# Mutating a minibinder against a plasmid pRiA4b ORF-3 family protein

Target, a plasmid pRiA4b ORF-3 family protein from an Actinomycetes bacterium: MAAETYVFRAGLGGFRGVSRKLAVRNDETLADLHQLLQFAFEWDDDHLYSFWLSGTFWDRQPGSEYTCPSPWPEPGVRSARVRLDRLGLRVGQKIAYVFDFGDEWRVRLTLAEIRPASAGACPPILDSRGEAPPQYGYDDEELAETA

Starting binder, 94 residues: QIDEEDLDDYLLVRFAFVLVNADGETIRIFIFLLIDREEYEENEEEFEEFIEAIFEALKEKAKEFADELGYDLLKSGAKISPNPAAFFRRRRRR

Computed backbone of the complex, before any changes:
Amino acid sequence: MAAETYVFRAGLGGFRGVSRKLAVRNDETLADLHQLLQFAFEWDDDHLYSFWLSGTFWDRQPGSEYTCPSPWPEPGVRSARVRLDRLGLRVGQKIAYVFDFGDEWRVRLTLAEIRPASAGACPPILDSRGEAPPQYGYDDEELAETA
Amino acid sequence: QIDEEDLDDYLLVRFAFVLVNADGETIRIFIFLLIDREEYEENEEEFEEFIEAIFEALKEKAKEFADELGYDLLKSGAKISPNPAAFFRRRRRR
């Protein structure tokens, strides 16, 4: 079957008006989505990251968390090296994502649309709103974290 | 003494532990290790076993620390970062 395109809206937590609309193929992985998120929000230093398919950040519910691929897996946590089309995602589904467990960049993802293969190829970034903030603060360790 | 130019000769290993209590308050612990890039690339399996041993020891210490504080270990992880120079540029804050 020809590849479908999953279209996500990605809102950056704490930064109203900063969002991206992202296109990934159904046969791409959560790890590929992570790479696209880094590109879209202009993060150039890579960190540990996780997704929660429950839509709740730091959810302890078993089976919710998919974390960055590693030779040192955490028991009971799945790898983000998993195809999107094997996750049972449906339009409207919310997914929580954290990049950098220290500075905790939160992204709230919504699967907005699944485009059929007949729609053709999409660029990976379909829409970009607001400037991405700097990955790190300038002078303040206490730069306010946003909710 | 390692200056910023020499950081390209290294990989950065990041260890992270997130502790949480019943009220949802968190404590975050990070440990960093620099390893020689060429040595790692020539001896990947040996270094990955070494890193695993360190990670497991740190995880046990994190669990002990959590128990003493009335916290649980919510998340543990280890990752090799290929670009330690970017890490140290960020830490300068300017």

The site was formed mostly by target loops, with acidic residues (Asp44 to Asp46, Glu74, Glu104) interspersed among rings (His47, Trp58, Trp72, Phe101). The binder met it with three strands and its second and third helices. All structures and binding effects were computed by a model, not measured.

## 1. K75H and R93Y

According to the prediction, the K75H/R93Y variant bound far worse than the starting design. No reliable complex emerged. In the binder's third strand, Lys75 had lain against target Trp58 and Phe101, formed salt bridges with Glu65 and Glu74, and hydrogen-bonded to Thr67. Histidine is shorter and mostly neutral, making this a likelier cause than the change at binder Arg93, which only grazed the target.

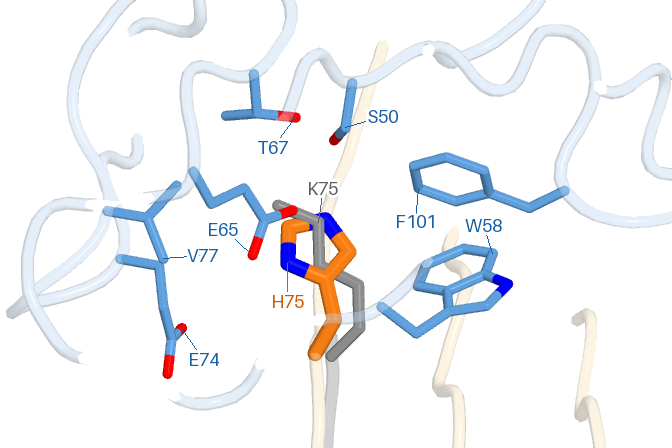
K75H near target Trp58, Glu65, Thr67, Glu74 and Phe101, with the old side chain gray, the new one orange and target residues blue. In every panel, a dashed line is a polar contact in that particular model; the discussion ignores those that don't recur across predictions.

## 2. I51R, L74I and R94I

With I51R, L74I and R94I, predicted affinity fell sharply. The model could not place the binder with confidence. Binder Ile51, in the second helix, had rested on target Trp72, and Leu74, in the third strand, on Trp58 and Arg60, while terminal Arg94 hardly made contact. A new charge at 51 or altered branching at 74 could each have spoiled the packing.

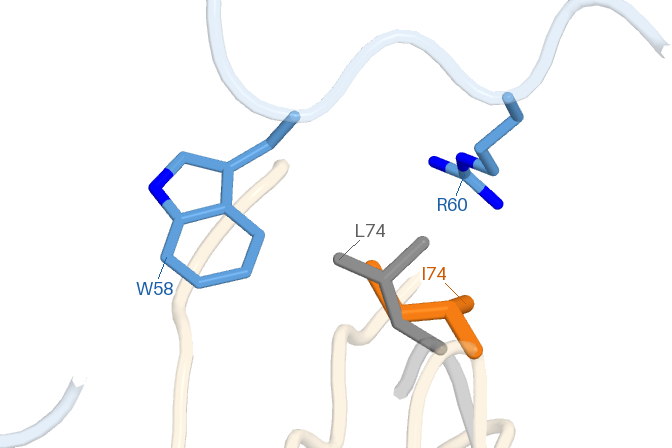
L74I near target Trp58 and Arg60, with the variant laid onto the earlier design's pose.

## 3. E52M, L74R and R93M

Here E52M, L74R and R93M greatly lowered predicted binding. The binding mode was again uncertain. Arginine at binder position 74 would bring positive charge toward target Arg60, a plausible penalty. However, binder Glu52 in the second helix had touched target Trp72, so its replacement may also have mattered.

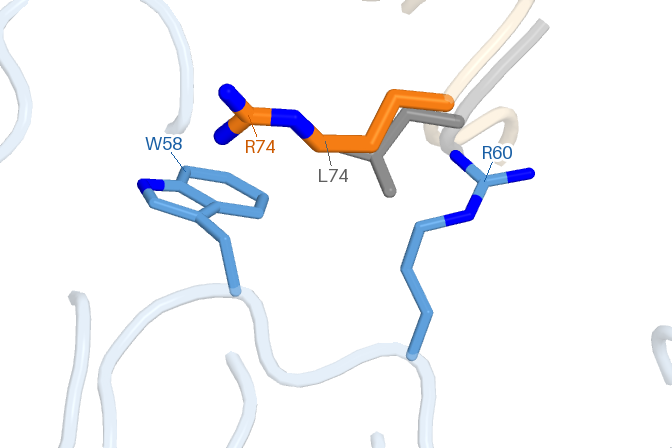
L74R beside target Trp58 and Arg60.

## 4. R28F, F55T and F87L

After R28F, F55T and F87L, the binder was predicted to hold the target far more loosely. There was no dependable pose to inspect. The mutations removed the second-strand Arg28's salt bridge to target Glu104 and shrank a second-helix side chain covering target Trp72. Either seemed costlier than changing binder Phe87, which only brushed target Asp45. The starting design remained the working design.

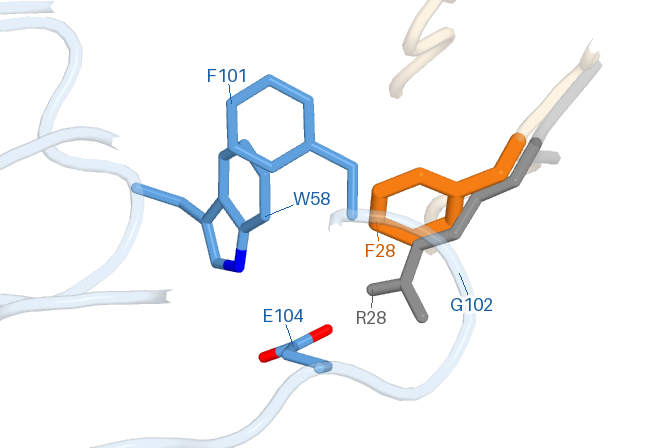
R28F near target Trp58, Phe101, Gly102 and Glu104, with the variant laid onto the earlier design's pose.

## 5. T26R, N83W and A86R

Adding T26R, N83W and A86R made predicted binding tighter, and this variant became the working design. Binder Thr26 and Ala86 had made no lasting contact. Arg26, in the second strand, now lay against target Trp58 and paired with Glu104, despite the nearby positive charge of Arg106. Arg86, in the third helix, paired with target Asp44, and binder Asp72 gained a salt bridge to target Arg60.

The loop residue Trp83 found no stable partner. Long cationic side chains reaching unused acids probably explained the gain, although no mutation was tested alone.

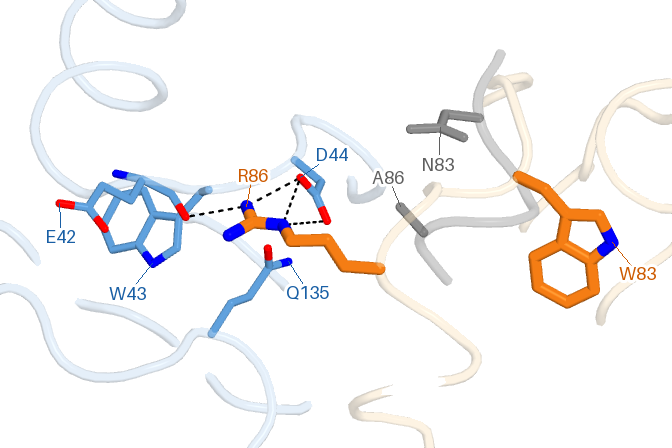
A86R and N83W near target Glu42, Trp43, Asp44 and Gln135, with the old binder laid onto the new pose.

## 6. S81K and R93Y

For this binder, S81K with R93Y hindered predicted binding. Third-strand Ser81 had only skimmed target Asp46, whereas Lys81 formed a salt bridge with Asp45. Position 93 stayed clear of the target. Meanwhile, binder Arg86 and Asp72 lost their salt bridges, and Arg14 lost its hydrogen bond to the target's Asp46 backbone. The new ion pair apparently did not repay those losses.

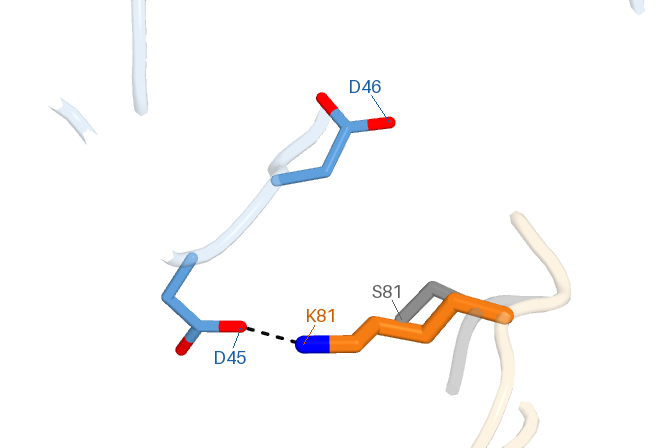
S81K beside target Asp45 and Asp46.

## 7. R14K and R92E

The R14K/R92E variant was predicted to bind worse than the working design. In the binder's first strand, Arg14 had formed a salt bridge with target Asp46 and leaned on His47. Lys14 kept a hydrogen bond to the Asp46 backbone but lost both of those interactions, which may explain the decline. Position 92, in the third helix, made no steady contact, though its charge reversal could have contributed.

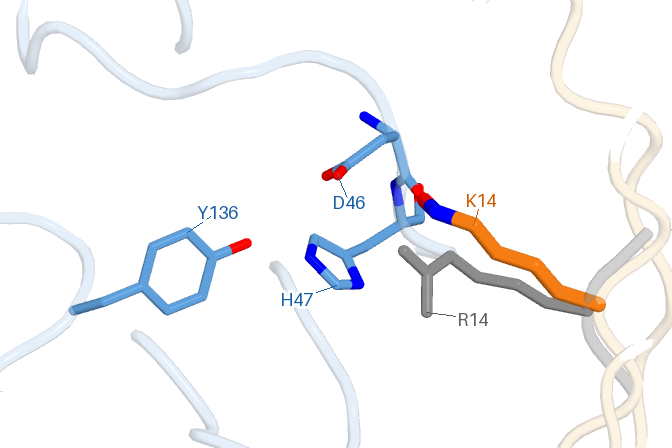
R14K near target Asp46, His47 and Tyr136.

## 8. R14E

With R14E alone, predicted affinity rose, and the mutation was carried forward. Binder Glu14 gave up arginine's bonds to target Asp46 but packed against His47 and hydrogen-bonded to it. Engaging His47 may therefore matter more here than positive charge. The contacts explained the gain only partly, since Glu14 sat near the like-charged target Asp100 and binder Lys79 lost its hydrogen bond to the His47 backbone.

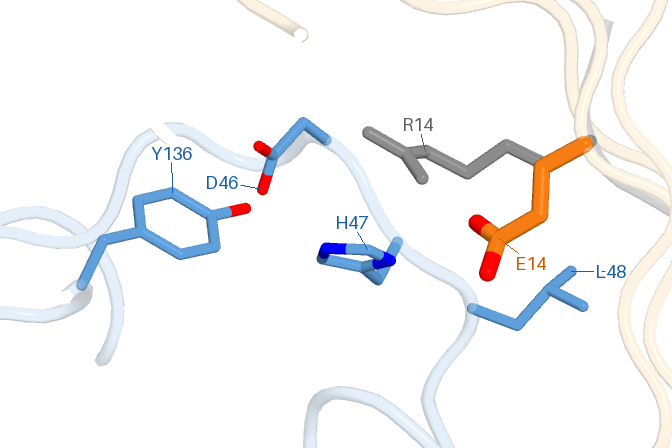
R14E near target Asp46, His47, Leu48 and Tyr136.

## 9. I51V, E52Q and F55Y

Here I51V, E52Q and F55Y lowered predicted binding. All three second-helix positions still touched target Trp72, and Tyr55 added a hydrogen bond to target Glu74. However, binder Ser76 lost its backbone hydrogen bond to that glutamate, and Lys75 stopped packing against it. These losses, or valine's thinner coverage of Trp72, may have outweighed the new contacts, which included backbone partners for binder Lys79.

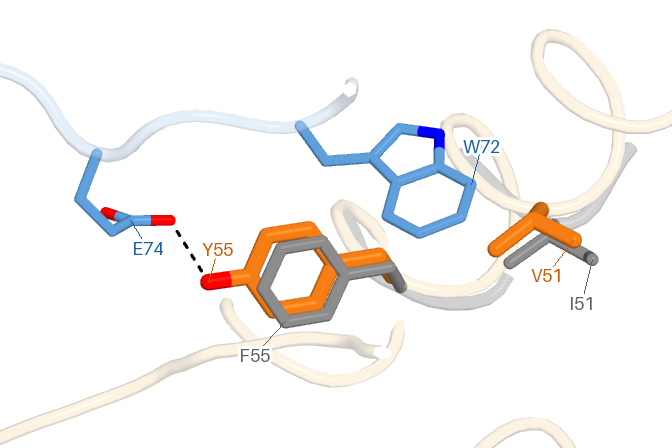
F55Y and I51V beside target Trp72 and Glu74.

## 10. K75Q, S76H and K79L

After K75Q, S76H and K79L, the modelled binder held on more loosely than the working design. Binder Gln75 still met target Trp58 and Phe101 and hydrogen-bonded to Glu65, but lysine's salt bridges were gone. Leu79 likewise kept its packing while losing the salt bridge to target Asp45. His76 hydrogen-bonded to target Glu74, and the pose shifted, separating binder Glu48 from target Trp72. Neutralizing both third-strand lysines against an acidic surface was the likeliest cost.

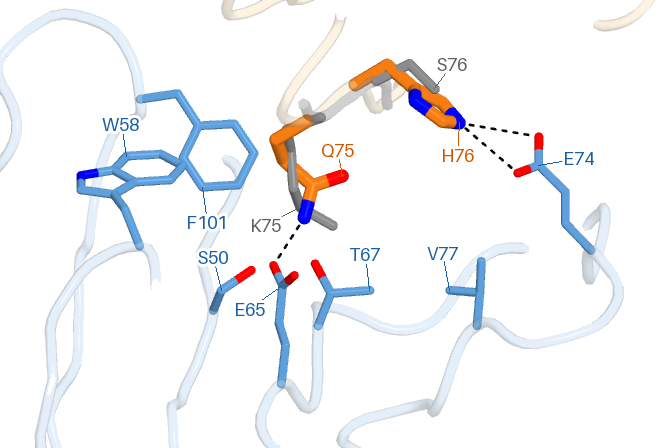
K75Q and S76H near target Trp58, Glu65, Thr67, Glu74 and Phe101.

## 11. E14M, F30L and A78Y

Adding E14M, F30L and A78Y made predicted binding much weaker. No credible arrangement of the complex was found. Methionine could not reproduce binder Glu14's hydrogen bond to target His47, and leucine replaced a second-strand ring lying on target Phe101 and Gly102. Binder Ala78, in the third strand, had sat against target Trp72, where tyrosine may have been too bulky. These effects could not be separated.

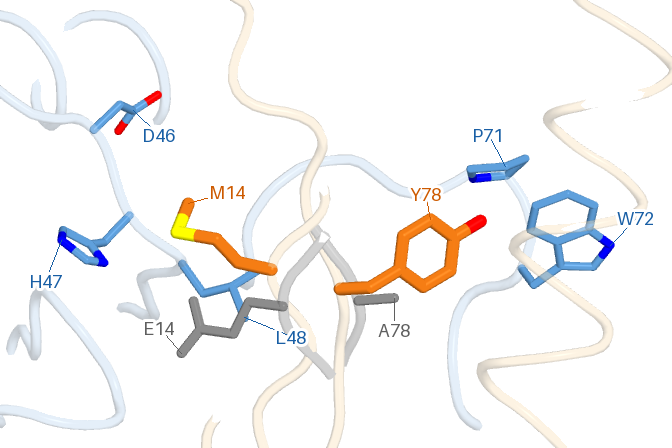
E14M and A78Y near target Asp46, His47, Leu48, Pro71 and Trp72.

## 12. R93T

For this binder, R93T was essentially neutral in the prediction, and it was not kept. Neither side chain in the binder's tail held a contact with the target. This suggested, without proving, that earlier variants involving position 93 had suffered mainly from their other mutations.

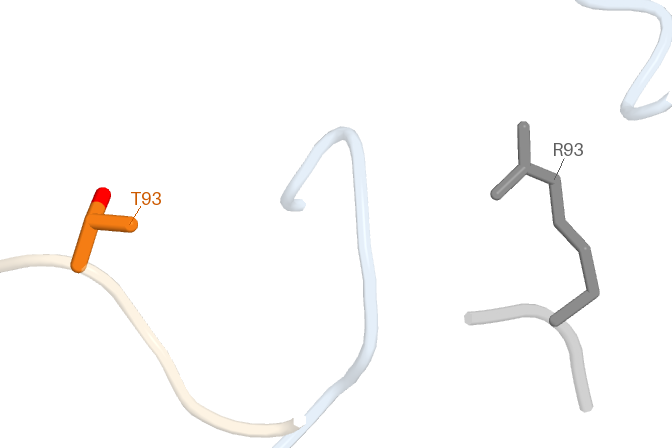
R93T, with the old binder laid onto the new pose and no target residue close enough to draw.

## 13. F30Q

According to the prediction, the F30Q variant bound better, and it became the working design. Binder Phe30 had rested on target Phe101 and Gly102. Gln30 kept the Gly102 contact and hydrogen-bonded to Asp100, suggesting that a polar amide suited this acidic loop. The pose also shifted: binder Ala16 reached target Phe101, and Glu14 gained packing and a backbone hydrogen bond with target Leu48, although Arg28 lost its bond to the Phe101 backbone.

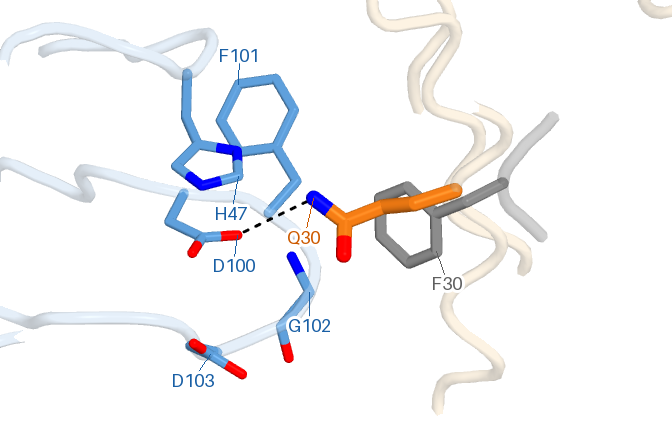
F30Q near target His47, Asp100, Phe101 and Gly102.

## 14. E48L

With E48L, predicted affinity stayed about where it was, and the working design was unchanged. Both side chains packed against target Trp72 from the binder's second helix. Glutamate's charge evidently offered little there, and extra hydrophobicity alone brought no clear advantage.

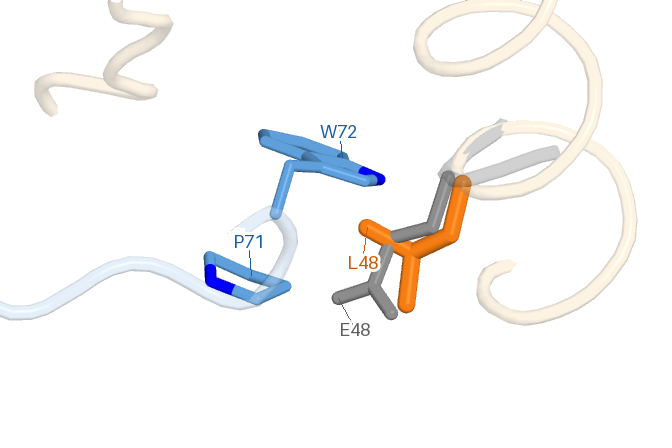
E48L beside target Pro71 and Trp72.

## 15. E48L and F55L

Here E48L together with F55L raised predicted binding, and both were kept. Both leucines touched target Trp72, and binder Leu48 made a backbone hydrogen bond with it. As the pose adjusted, binder Val18 reached target Phe101 and Arg86 bonded to the Glu42 backbone, while Ala78 lost its backbone bond to target Ser70.

Since E48L alone had been neutral, the gain pointed to F55L, either by itself or in cooperation with it. Leucine may have let the helix settle better around the tryptophan.

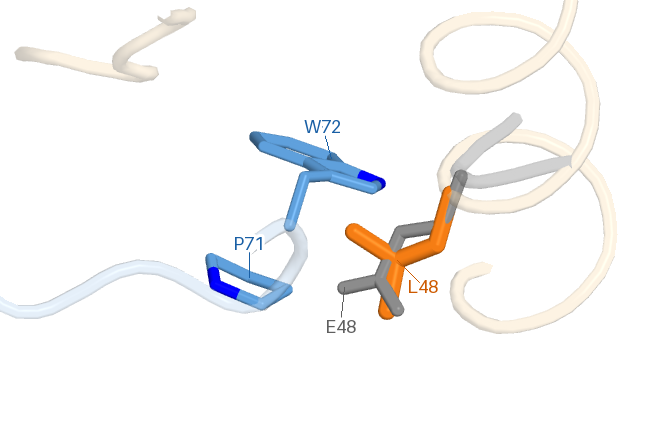
E48L next to target Pro71 and Trp72.

## The final design and what the target wants

The best design carried R14E, T26R, F30Q, E48L, F55L, N83W and A86R. It was predicted to bind far better than the starting design, with a confidently modelled interface.

Final binder: QIDEEDLDDYLLVEFAFVLVNADGERIRIQIFLLIDREEYEENEEEFLEFIEAILEALKEKAKEFADELGYDLLKSGAKISPWPARFFRRRRRR

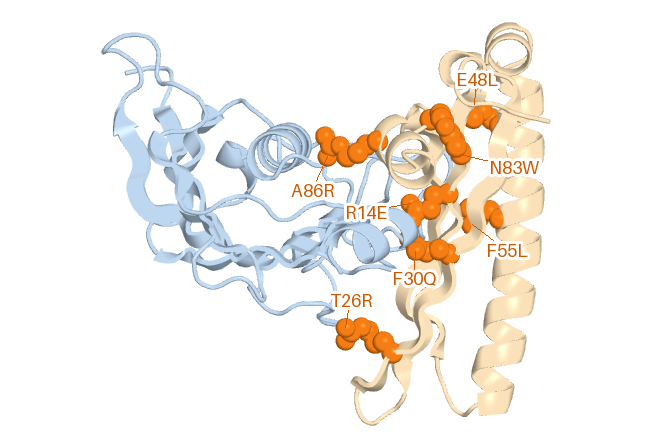
The final complex, with the target pale blue, the binder pale orange and side chains that differ from the start shown as orange spheres.

The predictions favored mostly aliphatic packing around target Trp72, supplied by binder Leu48, Ile51, Leu55, Ala78 and Ile80. Binder Val18 and Leu74 covered target Trp58, and Ala16 and Val18 met Phe101.

They also favored long cationic side chains facing the target's acids: binder Lys75 at Glu65 and Glu74, Lys79 at Asp45, Arg26 and Arg28 at Glu104, and Arg86 at Asp44. Positive charge was not preferred everywhere, however. Glutamate at binder position 14, bonding to target His47, and glutamine at 30, bonding to Asp100, had the clearest support, each from a single mutation.

The predictions argued, mostly through combined mutations, against neutralizing binder Lys75 or Lys79, replacing Leu74 or Arg28, enlarging Ala78, or putting arginine at 51 or threonine at 55. They also disfavored variants whose new polar contacts came at the expense of established ones.